Interviewer: The site is a mostly helical surface where greasy leucine and methionine side chains lie among acidic ones, so a binder has to cover the former while finding partners for the latter. It belongs to a HEAT repeat domain-containing protein from Bacteroides graminisolvens, and our binder is a nanobody, numbered sequentially along its chain.

Target: MNWIASEDEFTQICGYLTIARLLMKKGAMDDSAANELLDQAMTAVLAGSYNVRNAAGLALRKFMEHSEEQCFQVCRLVEELENSKDEREQYLYTLVRDVASTF

Starting nanobody: QVQLQESGGGLVQPGGSLRLSCAASGDISSIFRIGWYRQSPGKQRELVATIWSGGITSHVYSVKGRFTISRENAKNAWYLQMNSLKPEDTGVYYCHALLWSGADSWGQGTQVTVSS

Predicted starting complex, target first:
Amino acid sequence: MNWIASEDEFTQICGYLTIARLLMKKGAMDDSAANELLDQAMTAVLAGSYNVRNAAGLALRKFMEHSEEQCFQVCRLVEELENSKDEREQYLYTLVRDVASTF
Amino acid sequence: QVQLQESGGGLVQPGGSLRLSCAASGDISSIFRIGWYRQSPGKQRELVATIWSGGITSHVYSVKGRFTISRENAKNAWYLQMNSLKPEDTGVYYCHALLWSGADSWGQGTQVTVSS
């Protein structure tokens, strides 16, 4: 796992995640590629600097807003974090639940 | 579909150490997060430590500094190094895999007993 190697590469990753559903519908991205981008975004939310966390959080929100299926996927992935005492995990959980509440 | 097999449990004196292993087979690339859970007699199963596919780890407060979760990608294996063991650490330890699909899988568990 080393996709986050520079600011430019991270910006590109976030851009691809933001439009991931469109790319998947056109056959330009499969589940494995989308999961890799999602993994990078979640890692950045958990461990990134202030600006990186904010950018990754926005990309994750856009990914979830694209479809109910993508929203459910992310919700399932963070379900265990509800009562976590880890501040990074709580931040990620709250972000995901805030987006999910708009459905 | 992922299958998990734990090993490394046993009987140890207080202050001792054990290393638990979790070997995975099947669709390894589908694993999003591995967790170690434990169930003490008369209690509910509780989370002990997790490791995310991106390498981030988390440990519950009661084991922080004593237990370390890690992975060895070449062997498709994850470990829980347990140091400075206490009688309250006694229980059955389970490996858990959460997949990208949201499905999960559990190992059979391995007994850890800390007793003088």

How do the two meet?

Designer: All structures and outcomes here are computed predictions, not measurements. In the nanobody's CDR1, F32 rests against target M42 and L77, and R33 forms a salt bridge with target E80. CDR2 lays W52 and I56 against target L46, with hydrogen bonds nearby. CDR3 brings L98 and W100 to target L77.

Interviewer: What does the mutation S58N in CDR2 do?

Designer: It is inferior by the score, so the starting design remains the baseline. The serine hydrogen-bonds to target loop residue D86, whereas asparagine bonds to E89. Binder W52 gains contact with target M42 but loses its own hold on E89, and binder T57 loses its backbone bond to target R88. The new bond seems a poor exchange.

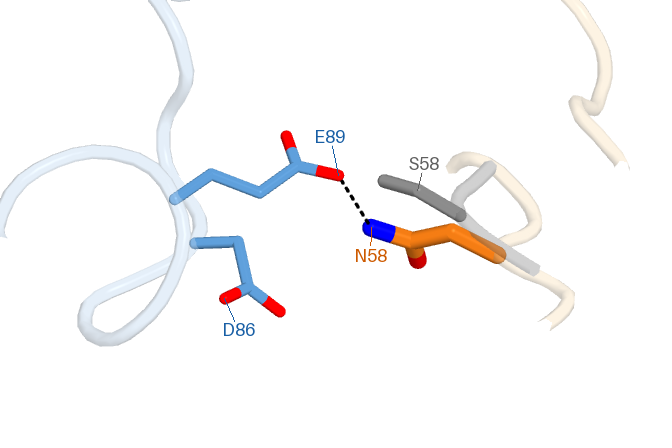
S58N beside target D86 and E89, with the old side chain gray, the new one orange and target residues blue. Only one of the repeated predictions is pictured each time, with dashes for its possible hydrogen bonds; only those that persist from model to model count as bonds in the text.

Interviewer: And I56P, in the same loop?

Designer: That candidate is superior by the score and becomes the baseline. Proline keeps isoleucine's contacts with target T43 and L46 and adds A47. Hydrogen bonds to target E80, R88 and D86 disappear, so a snug nonpolar fit, or a stiffer loop, may matter more than they do.

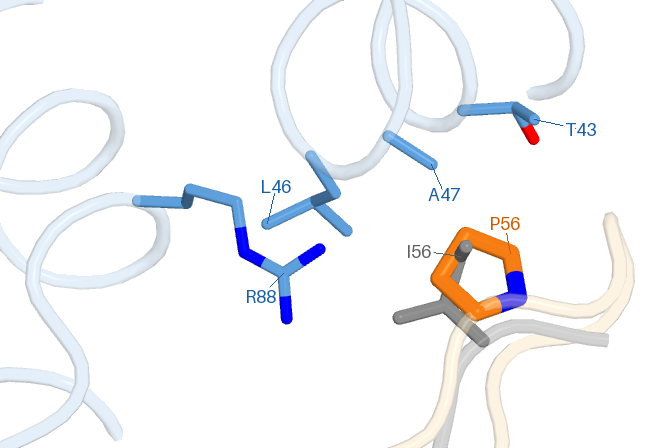
I56P with target T43, L46, A47 and R88.

Interviewer: How does R33S+W52L+G54S fare?

Designer: By the score it is far inferior, with no reliable docking predicted. In the baseline, R33 pairs with target E80, W52 covers target L46, L81 and L92, and the G54 backbone bonds to target D39. All three positions change together, so I cannot assign the blame.

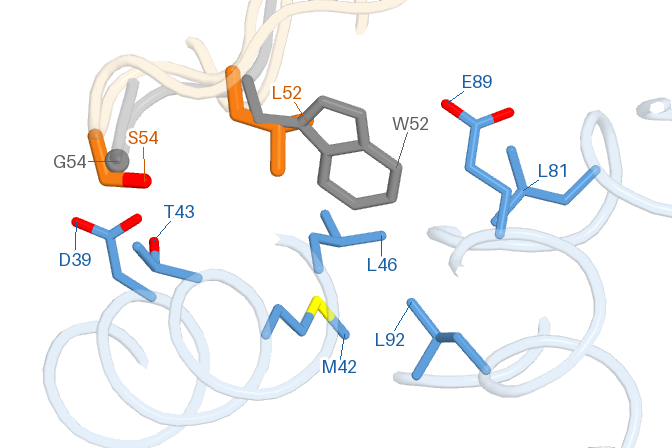
W52L and G54S laid onto the earlier design's pose, near target D39, M42, L46, L81 and E89.

Interviewer: What about P56T?

Designer: Far inferior by the score. Threonine keeps only target L46, giving up T43 and A47. A polar side chain without the ring probably suits this patch less well, and P56 stays.

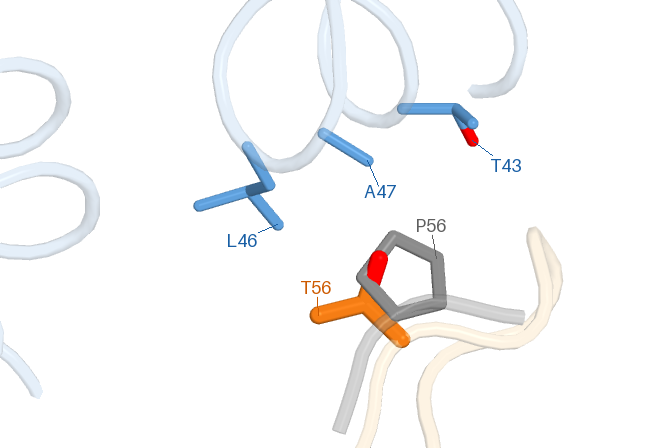
P56T with target T43, L46 and A47.

Interviewer: Suppose CDR1 takes R33V.

Designer: The result is much inferior by the score. Arginine supplies the salt bridge to target E80 and a hydrogen bond to the L77 backbone. Valine's side chain can make neither, but without a trustworthy predicted complex, I cannot say whether that loss or its branched shape is responsible.

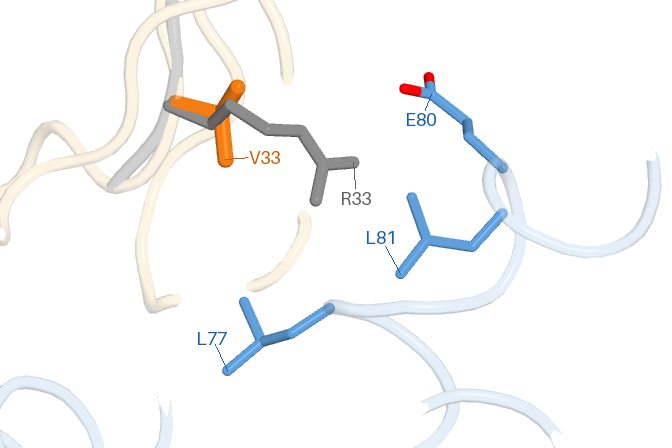
R33V laid onto the earlier design's pose, beside target L77, E80 and L81.

Interviewer: Moving to CDR3, what happens with W100L?

Designer: It is inferior by the score, by a wide margin. Tryptophan spans target N35, L38, D39 and L77. Leucine keeps N35 and D39 but misses both target leucines, and binder G54 loses its bond to D39. New hydrogen bonds to target Q73 and E80 do not compensate, which suggests the broad ring is needed to cover the nonpolar surface.

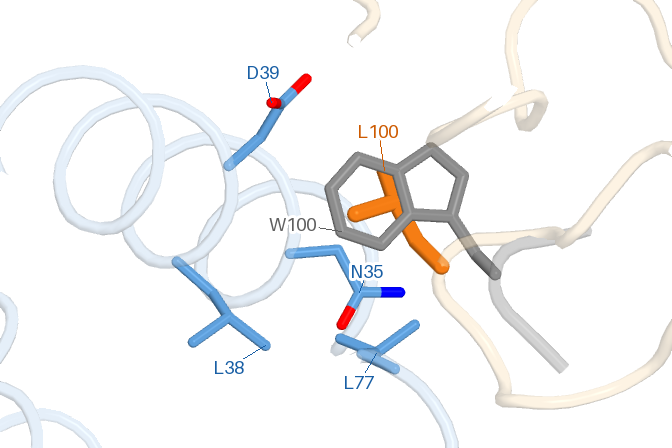
W100L with target N35, L38, D39 and L77.

Interviewer: How about T50N+G54K+L99E?

Designer: This combination is inferior by the score. In CDR2, N50 gains a hydrogen bond to target E89. K54 trades glycine's backbone bond to target D39 for a salt bridge with E36 and contact with D39, Q40 and T43. In CDR3, E99 only grazes target L77, as leucine does. The contacts look favorable and do not explain the decline.

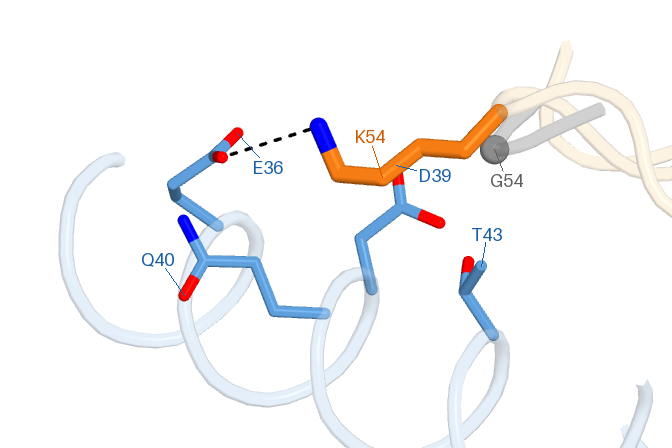
G54K with target E36, D39, Q40 and T43.

Interviewer: And S53T+L98I+S101H?

Designer: Far inferior by the score, and the nanobody finds no convincing placement. In the baseline, S53 bonds to target D39, L98 leans on target L77, and S101 just brushes target R76. Branching near the backbone at 53 or 98 could disturb a close fit, as could the larger histidine, but their effects are not separated.

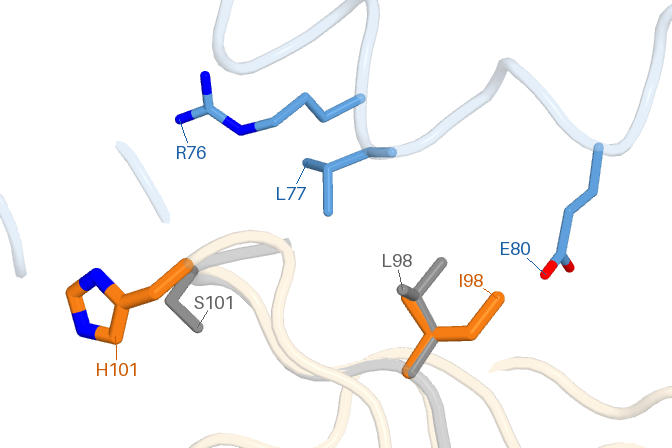
L98I and S101H laid onto the earlier design's pose, near target R76, L77 and E80.

Interviewer: What does W100R give?

Designer: A candidate much inferior by the score, with no dependable binding geometry. Arginine could in principle pair with target D39, but a flexible charged chain is probably a poor substitute for a ring lying across target L38 and L77.

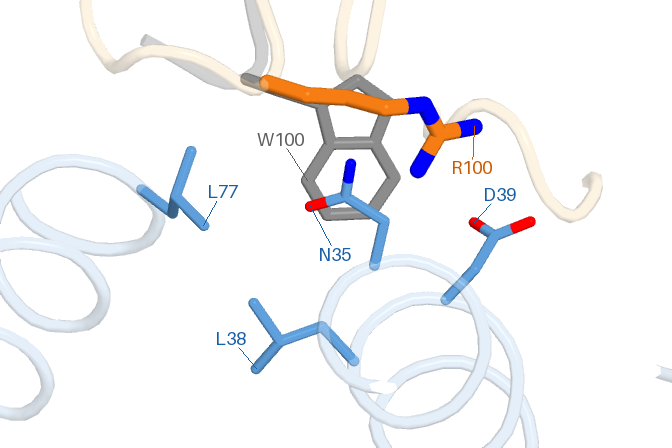
W100R with target N35, L38, D39 and L77.

Interviewer: And W100N?

Designer: By the score, that too is far inferior, and its placement is uncertain. Asparagine is small and polar, unlikely to span what tryptophan covers. Together with leucine and arginine, it suggests that neither greasiness nor hydrogen bonding alone replaces the large aromatic face.

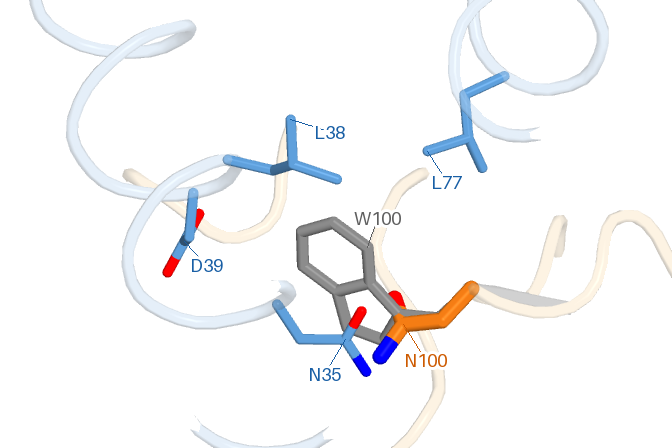
W100N laid onto the earlier design's pose, among target N35, L38, D39 and L77.

Interviewer: How does I34M+W52Y+G102V compare?

Designer: It is superior by the score, and all three mutations join I56P in the baseline. Y52 gives up tryptophan's contacts with target L81 and L92, but keeps L46 and both touches and hydrogen-bonds to E89. In CDR3, where glycine hardly reaches target R76, V102 nestles against Q73, R76 and L77. Position 34, in CDR1, has no consistent target contact either way.

Elsewhere, framework Y37 regains its bond to target E80, binder S58 meets target D86, and the W100 backbone bonds to target Q73. Tyrosine's hydroxyl and valine's added surface are both plausible contributors, though neither is isolated.

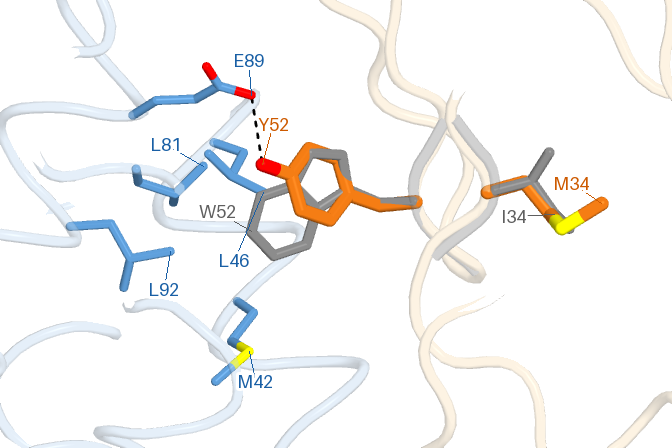
W52Y and I34M, with target M42, L46, L81, E89 and L92.

Interviewer: From there, what about F32V+Y52R+S58Q?

Designer: It is far inferior by the score, yielding no credible docked arrangement. It removes the F32 ring from target M42 and L77 and the Y52 ring from target L46 and E89, while lengthening S58, which sits by target D86 and E89. Losing aromatic cover is a reasonable suspect, but no single mutation can be blamed.

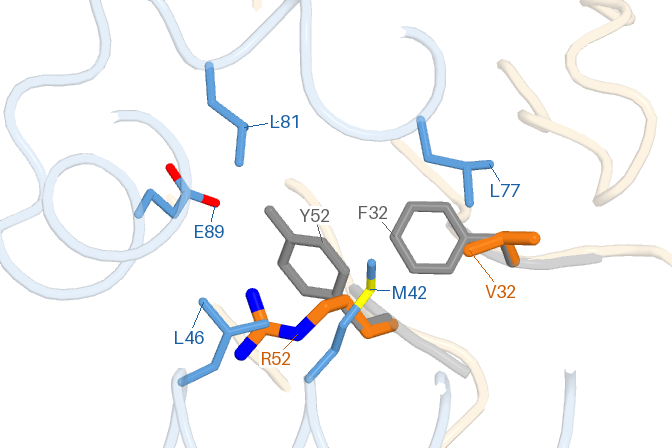
Y52R and F32V laid onto the earlier design's pose, near target M42, L46, L77, L81 and E89.

Interviewer: What does P56S do?

Designer: By the score it is greatly inferior. Serine still touches target L46 and A47, and bonds to the L46 backbone, but loses T43. Binder G54 also lets go of target D39, and W100 of target N35. As with threonine, a hydroxyl seems unable to replace proline's fit and rigidity.

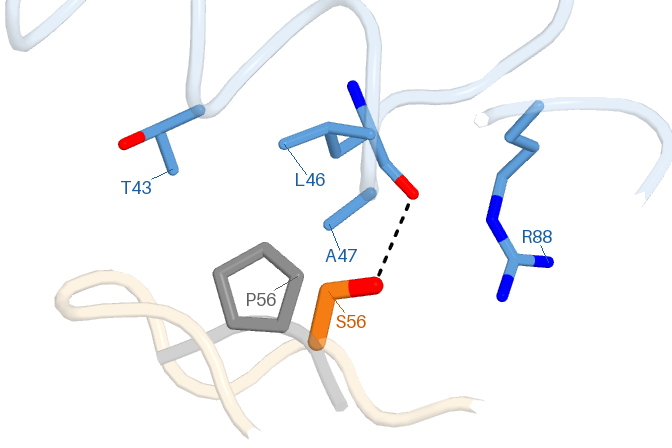
P56S with target T43, L46, A47 and R88.

Interviewer: How does S58N behave on this baseline?

Designer: It is about level by the score, and S58 stays. Here serine already bonds to target E89. Asparagine keeps that bond and shifts its other contact from target D86 to E89, while binder Y52 loses its close contact with E89. The same mutation hurts the starting design, so its effect appears to depend on its surroundings.

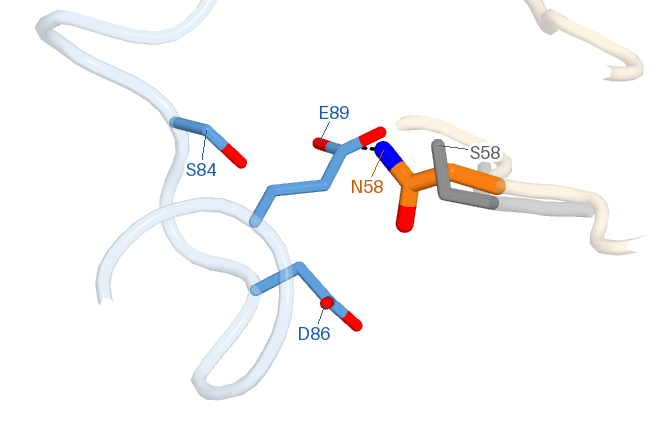
S58N with target S84, D86 and E89.

Interviewer: And I28V in CDR1?

Designer: The score is essentially unchanged. Neither side chain makes lasting contact with the target, which fits the lack of effect. The baseline keeps I28.

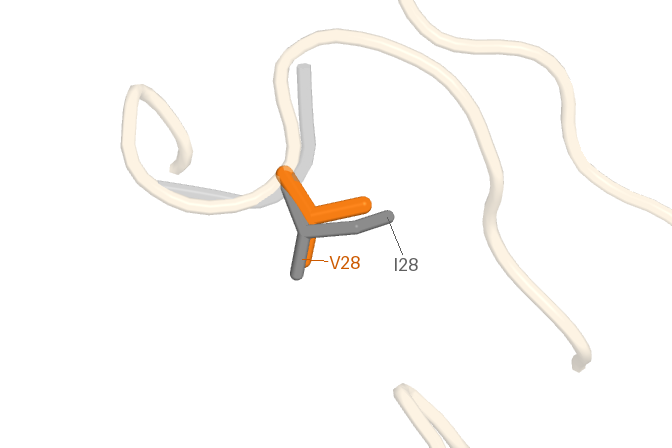
I28V, with no target residue close enough to be drawn.

Interviewer: What comes of F32L+R33K+S58W?

Designer: A design far inferior by the score, with the nanobody sitting differently. L32 keeps target L77 but swaps M42 for L38. K33 retains the salt bridge to target E80 and bonds to the backbone of R76 and L77. W58 lies against target E80 and L81 instead of D86 and E89. New contacts form elsewhere, but binder Y52 loses target E89 and Y37 loses its bond to E80. Keeping the salt bridge is evidently not enough.

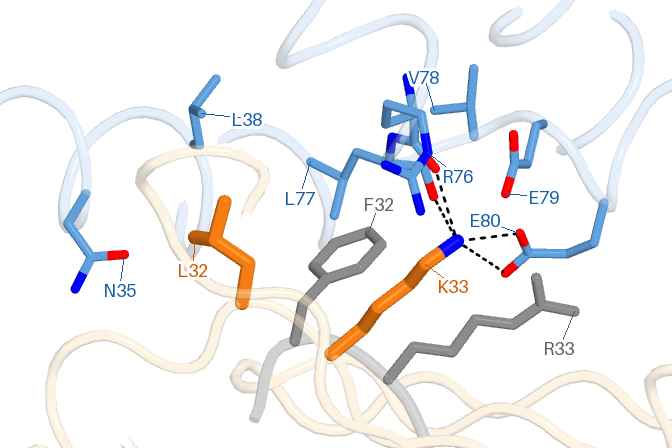
R33K and F32L with target N35, L38, R76, L77 and E80.

Interviewer: And R33S alone?

Designer: It roughly ties by the score, so R33 stays. Serine makes no steady contact, the salt bridge to target E80 vanishes, and binder Y52 and S58 lose some contact with target E89 and D86. The bridge therefore looks dispensable in this baseline. Valine's poor showing might reflect its shape or the earlier background, and the contacts cannot settle which.

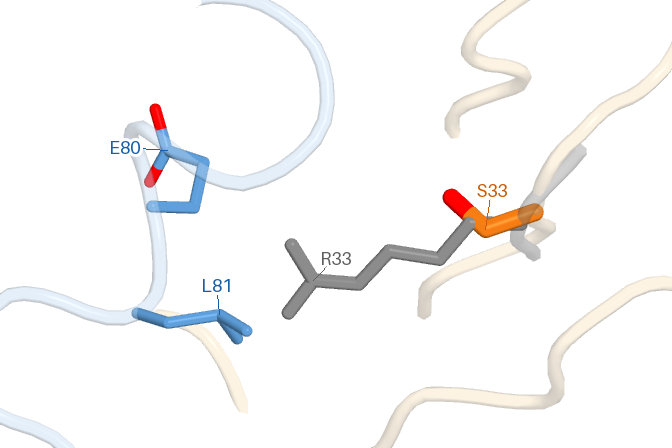
R33S with target E80 and L81.

Interviewer: Which design is best overall?

Designer: The one carrying I34M+W52Y+I56P+G102V. It is far superior to the start by the score, though its predicted interface is only moderately confident.

Final nanobody: QVQLQESGGGLVQPGGSLRLSCAASGDISSIFRMGWYRQSPGKQRELVATIYSGGPTSHVYSVKGRFTISRENAKNAWYLQMNSLKPEDTGVYYCHALLWSVADSWGQGTQVTVSS

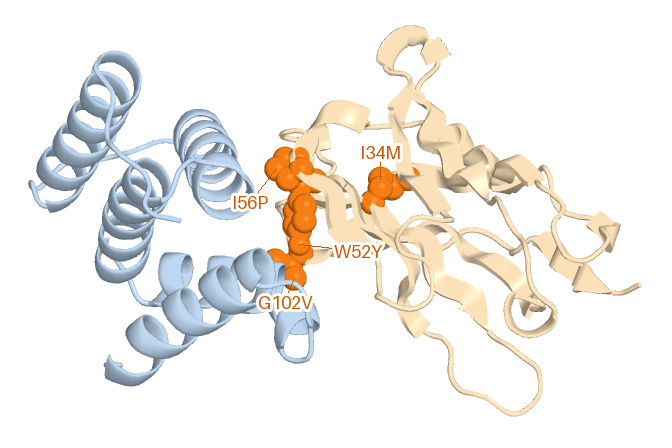
The final complex, with the target pale blue, the binder pale orange and side chains that differ from the start as orange spheres.

Interviewer: What does this target want from a binder?

Designer: The predictions favor shaped, largely nonpolar cover for its helices. The clearest cases are the binder's broad W100 ring across target N35, L38, D39 and L77, and compact, rigid P56 against target T43, L46 and A47. Binder F32, L98 and V102 surround target L77, and Y52 offers a ring to target L46 and a hydroxyl to E89, though these positions are only varied in combinations.

Around that core, the favored design meets the target's acids with hydrogen bonds: S53 and the G54 backbone to D39, Y37 to E80, and S58 to E89. Its R33 salt bridge appears optional. The predictions argue against smaller or charged replacements at 100, serine or threonine at 56, valine at 33, and assuming that an extra salt bridge or hydrogen bond makes a better design.